# Nanobody replacements against an actinomycete hydrolase

The target is a hydrolase from Actinomycetes.

Target sequence: MVTEALAEHVARWAELFSSGDAAGLDQLYEDGGVLVPVPGHPVTGPERSAANTYLLSHGVPMEARVRRCYAAGDIALLVVDWSLKGTGHDGTEIDMSGTATDVLRLGADGRWRYVIDNPAGVA

Starting nanobody, numbered sequentially along the chain: EVQLVESGGGLVQAGGSLRLSCVASGITFNSPINAWYRQPPGNERDWVATIMGRWTSYADSVKGRFTVSRDNAKNTLYLQMNSLEPEDTATYYCWDQKYKIWGQGTLVTVSS

Folding the sequences together gives this model.
Amino acid sequence: MVTEALAEHVARWAELFSSGDAAGLDQLYEDGGVLVPVPGHPVTGPERSAANTYLLSHGVPMEARVRRCYAAGDIALLVVDWSLKGTGHDGTEIDMSGTATDVLRLGADGRWRYVIDNPAGVA
Amino acid sequence: EVQLVESGGGLVQAGGSLRLSCVASGITFNSPINAWYRQPPGNERDWVATIMGRWTSYADSVKGRFTVSRDNAKNTLYLQMNSLEPEDTATYYCWDQKYKIWGQGTLVTVSS
Repeated sequence: MVTEALAEHVARWAELFSSGDAAGLDQLYEDGGVLVPVPGHPVTGPERSAANTYLLSHGVPMEARVRRCYAAGDIALLVVDWSLKGTGHDGTEIDMSGTATDVLRLGADGRWRYVIDNPAGVA
Repeated sequence: EVQLVESGGGLVQAGGSLRLSCVASGITFNSPINAWYRQPPGNERDWVATIMGRWTSYADSVKGRFTVSRDNAKNTLYLQMNSLEPEDTATYYCWDQKYKIWGQGTLVTVSS
């Protein structure tokens, strides 16, 4: 089912993030896939990878849960509750959370990938 | 209560420089992401700069002229603004991703 496949995509993203696998994370985006780390600031390519690498470098596990999923053909909009909570490698307490609005596309290979990864959602 | 307070704004002639400060109270700047925004008179709030650790990024309109930095010992976020232009006139706000809060803003007016 489409909803199950998209929930698995989000779970895989969170698992790769939590294990520190930046290259694996990149594979879950289209080449031109956009990350919006703060409202109004879209990044792609190496800047997207750098932003994700910085966040995962703390070694704090990411938790993510799909709240809602809306699919139209090969495009899906996800509403995802996420949290990044724990003690970083340097002892810093990390406590970040939000509700993302993400757009995914189904590729010809049958895999969903991020077109837009927007962790701040409507903020 | 958690607050961000911007300061350092004022009237400056074109070509001049200002350094804006944003001091956090009731929190420590330990958020992985901070940003500066600005709201020109009569317009929407626009993104200016983002800082994530050593990684910084800037809106095209300010690249090469503005520098964002964070001093954790002073619990302060900075925006160094050089080569100011009249189009930089705006109220400048700092933003913290963890708390998703804005400061009250500091007005920068650049005269020609």

All structures and binding outcomes here are computed predictions, and none has been measured.

## Arg54→Lys and Trp55→Leu

Predicted binding is stronger, and this mutant becomes the working design. In the binder's CDR2, Leu55 rests against target Ala50, whereas the tryptophan lay against target Glu47. Neither arginine nor lysine at binder position 54 makes a lasting contact. These small differences don't explain the gain.

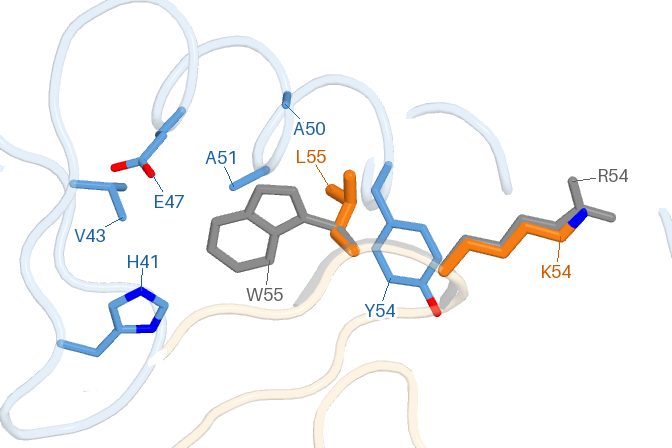
Trp55→Leu and Arg54→Lys near target Glu47, Ala50 and Tyr54, with old side chains in gray, new ones in orange and target residues in blue. The close-ups each come from a single predicted structure, whose polar contacts are dashed; the text follows the consensus of the predictions, so the two can differ.

## Thr50→Trp and Gln97→Met

This pair makes predicted binding much weaker. The binder's Thr50 sits against target Val38 and hydrogen-bonds to His41. Tryptophan reaches further, to target Pro37 and Glu47, but gives up that bond, which may matter more than the added surface. In CDR3, Met97 touches target Met96 just as the glutamine did.

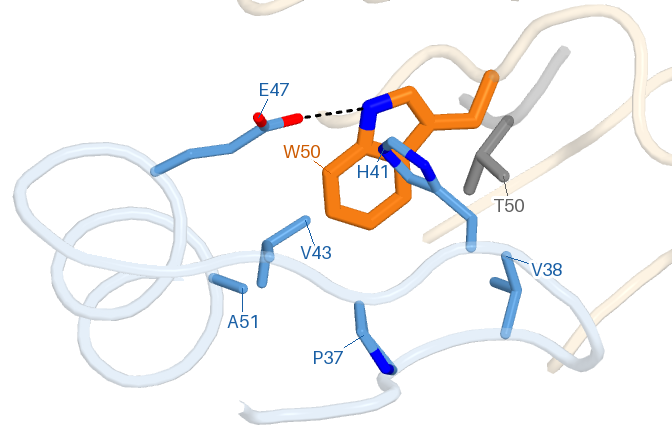
Thr50→Trp with target Pro37, Val38, His41 and Glu47.

## Pro32→Ile, Gly53→Phe, Ser57→Tyr and Trp95→Tyr

The mutant has weaker predicted binding. Binder Pro32 and Gly53 both made backbone hydrogen bonds to target Tyr54, and both bonds disappear, a possible cost. Ile32 keeps only target Ile94 and Met96 as partners, while Phe53 lies against Tyr54, His58 and Thr92. The two new tyrosines keep their predecessors' contacts.

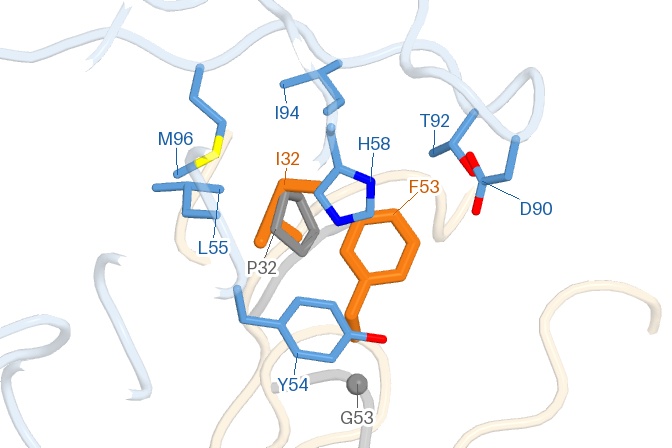
Pro32→Ile and Gly53→Phe with target Tyr54, His58, Thr92, Ile94 and Met96.

## Thr50→Val and Met52→Ile

Predicted binding comes out weaker than the working design's. Valine has threonine's shape without the hydroxyl, so binder Val50 still meets target Val38 but loses His41. Binder Ile52 trades target Ala51 for Pro37, and the backbone bonds from binder Pro32 and Gly53 to target Tyr54 are lost. Either replacement could be responsible.

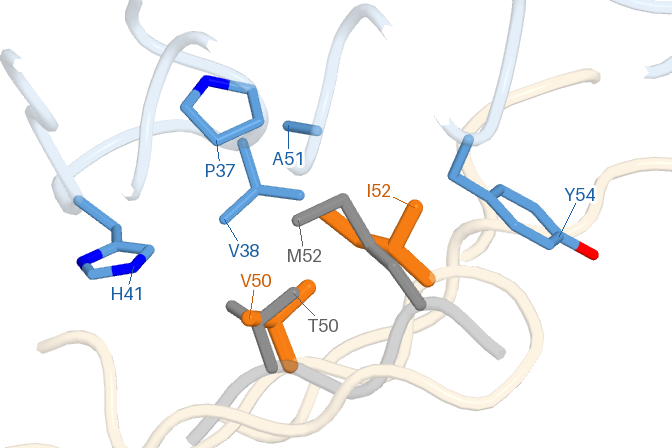
Met52→Ile and Thr50→Val with target Pro37, Val38, His41, Ala51 and Tyr54.

## Ile33→Leu, Thr50→Gly and Gly53→Asn

Here predicted binding is far weaker. The mutant can't be placed reliably on the target, so there are no new contacts to read. Previously, binder Ile33 and Thr50 touched target Val38, and Gly53 bonded to target Tyr54. Glycine at binder position 50 has no side chain to bond with target His41, which plausibly contributes.

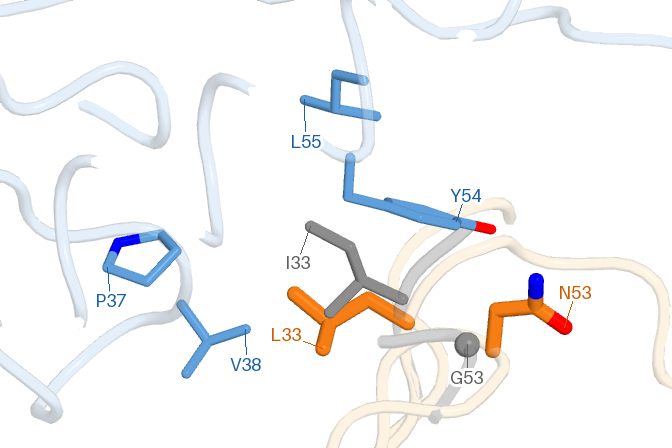
Ile33→Leu and Gly53→Asn with target Pro37, Val38, Tyr54 and Leu55.

## Pro32→Arg and Leu55→Ile

These replacements leave predicted binding much weaker. Binder Pro32 nestled among target Tyr54, Leu55, Ile94 and Met96. Arginine leaves that hydrophobic patch for a salt bridge with target Asp90, apparently a poor exchange. Binder Ile55 only grazes target Ala50 and Tyr54.

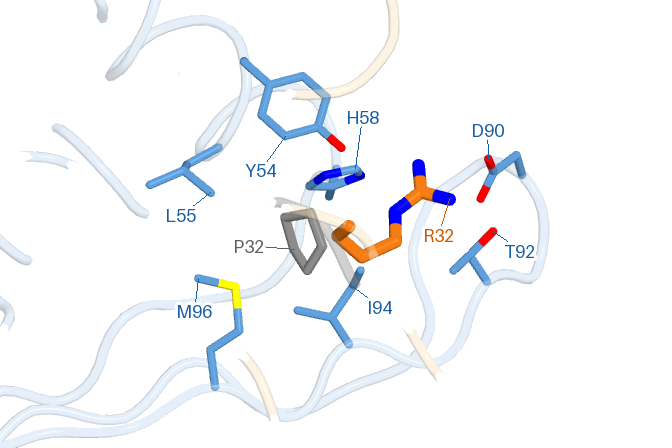
Pro32→Arg with target Tyr54, Leu55, Asp90, Ile94 and Met96.

## Ile33→Ala, Met52→Phe and Lys100→Ser

Predicted binding is far weaker with this set. Binder Ala33 hardly reaches target Val38, and Ser100 loses the lysine's hydrogen bond to the backbone of target Ser97. Binder Phe52 adds a contact with target Pro37, but Pro32 no longer bonds to target Tyr54. With several losses at once, no single cause stands out.

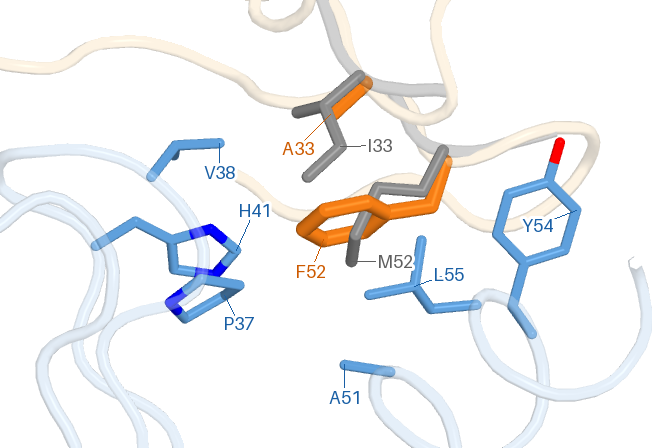
Met52→Phe and Ile33→Ala with target Pro37, Val38, Ala51 and Tyr54.

## Met52→Phe and Lys98→Tyr

The result is much weaker predicted binding, although both side chains gain neighbors. Binder Phe52 adds target Pro37 and His41 to Ala51 and Tyr54, and binder Tyr98 adds target Ile94 to Asp95. Perhaps a rigid ring fits less well than flexible methionine, or target Asp95 prefers a positive charge nearby.

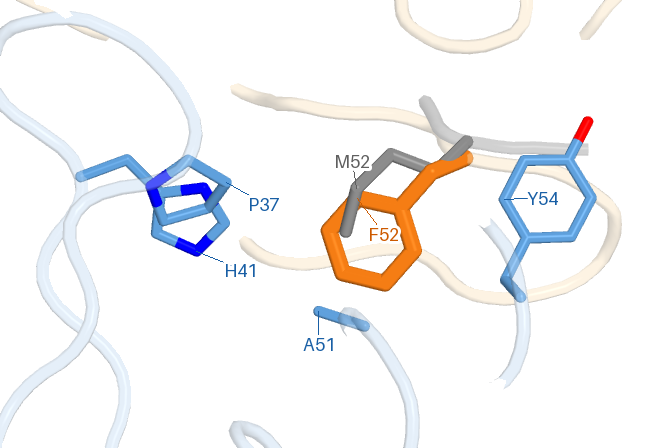
Met52→Phe with target Pro37, His41, Ala51 and Tyr54.

## Phe29→Lys, Pro32→Leu, Ile33→Thr and Leu55→Trp

With these four, predicted binding is stronger, and all are carried into the working design. Where binder Leu55 touched only target Ala50, the restored tryptophan spreads across Pro37, His41, Val43, Glu47, Ala50, Ala51 and Tyr54. That is much broader than its footprint in the starting nanobody, so its fit seems to depend on the surrounding residues.

In CDR1, Leu32 holds target Ile94 and Met96 but lets go of Tyr54 and Leu55. Thr33 brushes target Val38 and Met96, and Lys29, unlike the phenylalanine, just reaches target Glu93. Binder Lys54 now rests on target Tyr54 and Lys98 forms a salt bridge with target Asp95, while binder Gly53 loses its backbone bond. The tryptophan is an appealing explanation, but it isn't tested alone.

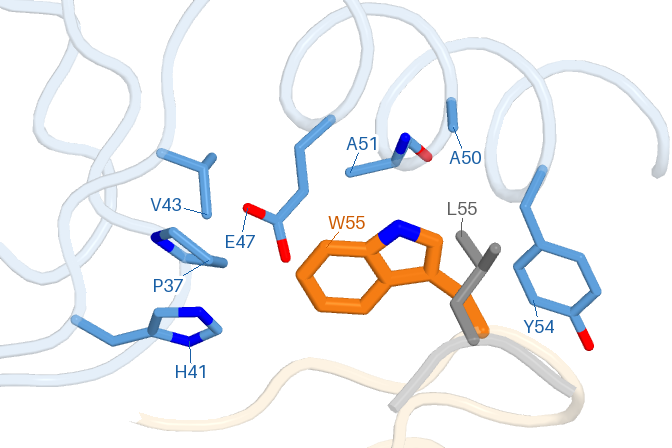
Leu55→Trp with target Pro37, His41, Val43, Glu47, Ala50, Ala51 and Tyr54.

## Gly53→Tyr, Trp55→Phe and Trp95→Glu

Against the updated working design, predicted binding is far weaker. The nanobody shifts on the target. Binder Tyr53 leans on target Tyr54, but the smaller Phe55 misses Glu47, Ala50 and Tyr54. Binder Glu95 abandons target Val38 and Pro39, nonpolar residues that offer a carboxylate little. Framework Tyr37 also loses target Pro39, suggesting a loosened grip on that loop.

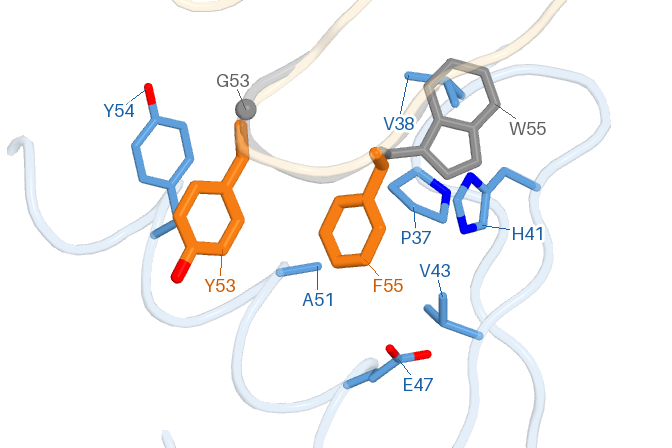
Trp55→Phe and Gly53→Tyr with target Pro37, His41, Glu47 and Tyr54, the old binder laid onto the new pose.

## Ser57→Asp, Tyr58→Arg, Lys98→Tyr and Lys100→Arg

This combination gives much weaker predicted binding. Binder Tyr98 can't keep the lysine's salt bridge to target Asp95, although Lys29 picks one up. Binder Asp57 retains the serine's hydrogen bond to target His41 but loses the one to Glu47, now a nearby like charge. Binder Trp55 also slips off target Pro37 and Val43. Arg100 preserves the bond to target Ser97, and binder position 58 stays out of contact.

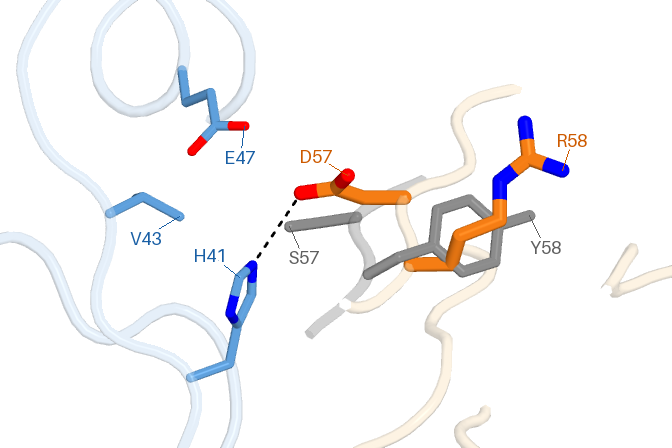
Ser57→Asp and Tyr58→Arg with target His41, Val43 and Glu47.

## Ala35→Phe, Trp55→Lys, Ser57→His and Lys98→Tyr

Predicted binding is far weaker, and no dependable pose emerges. The mutant removes the binder's broad Trp55 ring, the Ser57 hydroxyl that bonded to target His41 and Glu47, and the Lys98 charge that paired with target Asp95. It also puts a bulky ring where binder Ala35 skimmed target Val38. Any of these could matter.

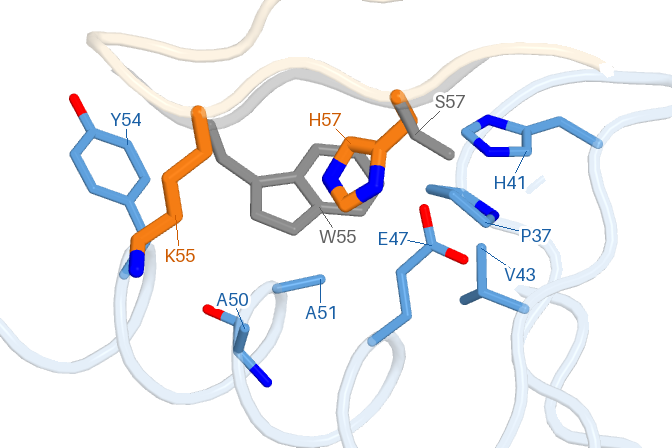
Trp55→Lys and Ser57→His with target His41, Val43, Glu47 and Tyr54, the mutant laid onto the earlier design's pose.

## Lys29→Asp, Thr50→Pro, Ser57→Arg and Tyr58→Lys

For this mutant, predicted binding is much weaker. Binder Arg57 gains a salt bridge to target Glu47, but neither it nor Pro50 hydrogen-bonds to target His41 as the old residues did. Binder Trp55 loses target His41 and Val43 too. Asp29 brings a negative charge near target Asp95, which is probably unfavorable, and binder Lys58 makes no lasting contact.

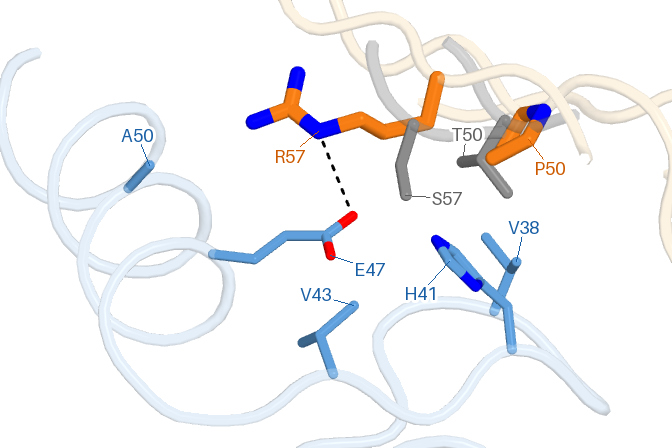
Ser57→Arg and Thr50→Pro with target Val38, His41 and Glu47.

## Ala35→Ile, Met52→Leu, Trp55→Tyr and Lys100→Arg

These changes make predicted binding far weaker. The pose is too uncertain for contacts to explain why. Binder Met52 and Trp55 had jointly covered target Ala51 and Tyr54, and Lys100 had bonded to target Ser97. Their substitutes are chemically similar but differently shaped, and a larger residue at binder position 35 may crowd target Val38.

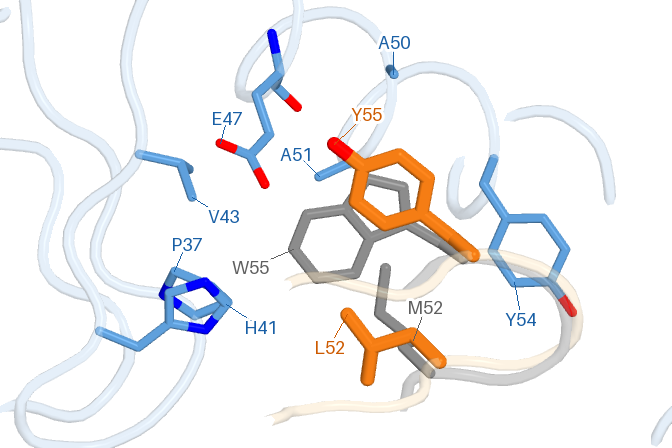
Trp55→Tyr and Met52→Leu with target Pro37, His41, Ala51 and Tyr54, the mutant laid onto the earlier design's pose.

## Leu32→Ile and Thr50→Val

Predicted binding is weaker with this pair. Binder Ile32 keeps the leucine's partners, target Ile94 and Met96. Binder Val50 stays on target Val38 but loses His41, as does Trp55. The missing hydroxyl is the likelier cause, though an effect of isoleucine's shape can't be excluded.

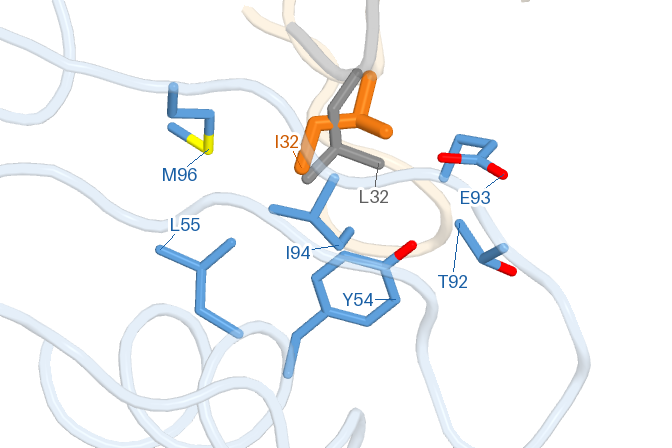
Leu32→Ile with target Tyr54, Ile94 and Met96.

## Asn34→Met, Thr56→Ile and Ser57→Asp

This mutant shows stronger predicted binding and becomes the working design. Binder Asp57 both hydrogen-bonds to target His41 and rests against it, giving up the serine's bond to Glu47. Binder Ile56 drops a faint contact with target Glu47, and position 34 has no steady partner before or after. A closer fit to His41 may help, but Asp57 also appeared in a mutant with much weaker predicted binding, so it can't take the credit alone.

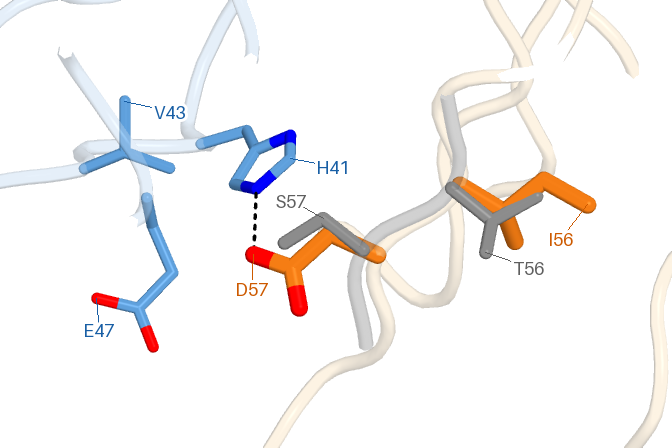
Ser57→Asp and Thr56→Ile with target His41, Val43 and Glu47.

## Lys29→His, Leu32→Val, Thr33→Asp and Lys54→Asn

Much weaker predicted binding follows these replacements. In the current working design, binder Lys29 forms a salt bridge with target Glu93, and Lys54 lies on target Tyr54 with a backbone hydrogen bond. His29 and Asn54 lose those interactions, and the shorter Val32 no longer reaches target Ile94 or Met96. Binder Asp33 gains a hydrogen bond to target Tyr54, evidently not enough, while Met52 and Trp55 lose part of their hold on the target helix.

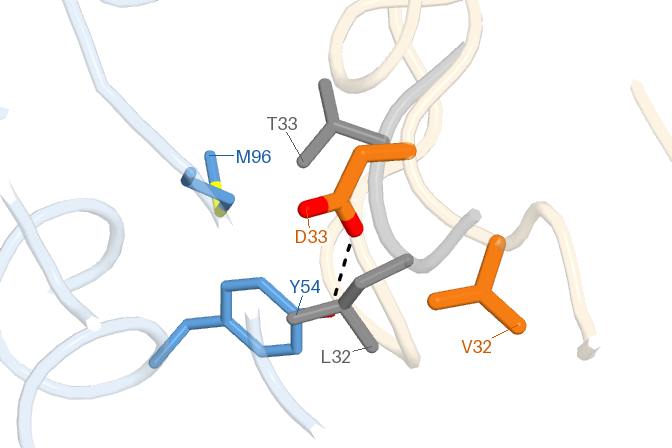
Leu32→Val and Thr33→Asp with target Tyr54 and Met96, the old binder laid onto the new pose.

## Lys29→Arg, Leu32→Ala, Thr50→Ser and Lys54→Leu

Predicted binding ends up far weaker. Binder Arg29 preserves the salt bridge to target Glu93, and Leu54 keeps the backbone bond to target Tyr54, though not the packing. Binder Ala32 loses target Ile94 and Met96, and Ser50 loses target His41 despite having a hydroxyl. Threonine's methyl group may help aim that hydroxyl.

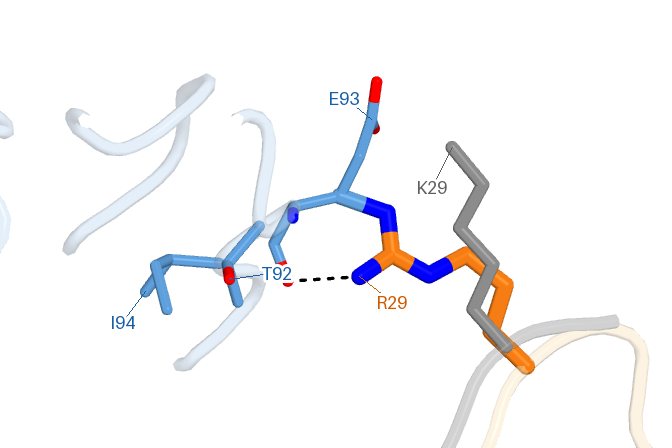
Lys29→Arg with target Thr92, Glu93 and Ile94.

## The best design and what the target wants

The best design is the working design that gained Asn34→Met, Thr56→Ile and Ser57→Asp. It also carries Phe29→Lys, Pro32→Leu, Ile33→Thr and Arg54→Lys, with Trp55 back in place. Its predicted binding is much stronger than the starting nanobody's, and its interface is modelled with confidence.

Final sequence: EVQLVESGGGLVQAGGSLRLSCVASGITKNSLTMAWYRQPPGNERDWVATIMGKWIDYADSVKGRFTVSRDNAKNTLYLQMNSLEPEDTATYYCWDQKYKIWGQGTLVTVSS

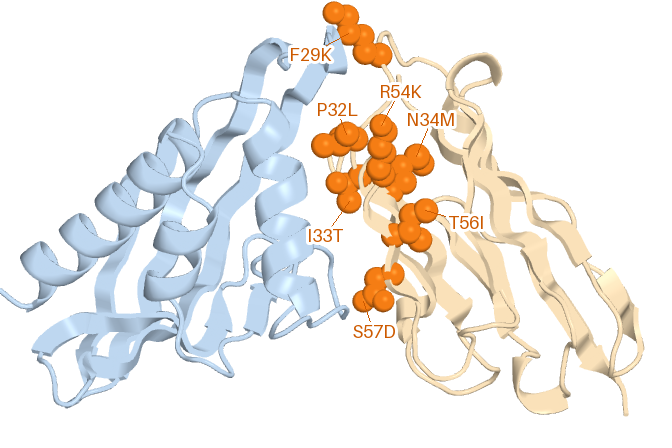
The whole final complex, with the target in pale blue, the binder in pale orange and side chains that differ from the start as orange spheres.

Every mutant combines replacements, so preferences at single positions are inferences. On the target loop from Pro37 to His41, the predictions favor binder aromatics at Tyr37, Trp47 and Trp95. They also favor hydrogen bonds to target His41 from binder Thr50 and a small polar residue at 57. Every mutant that replaces Thr50 has weaker predicted binding.

On the target helix around Ala51 and Tyr54, they favor flexible binder Met52, Lys54 and, in the final setting, the broad ring of Trp55. Along the target strand, they favor binder Leu32 against Ile94 and Met96, positive charges at binder positions 29 and 98 facing Glu93 and Asp95, and Lys100 bonding to the backbone of Ser97.

The predictions argue against a short or charged side chain at binder position 32, bulk at 35 or 53, phenylalanine at 52, tyrosine at 98, and acidic residues at 29 or 95. They also discourage giving up hydrophobic packing or the His41 hydrogen bonds for a new salt bridge.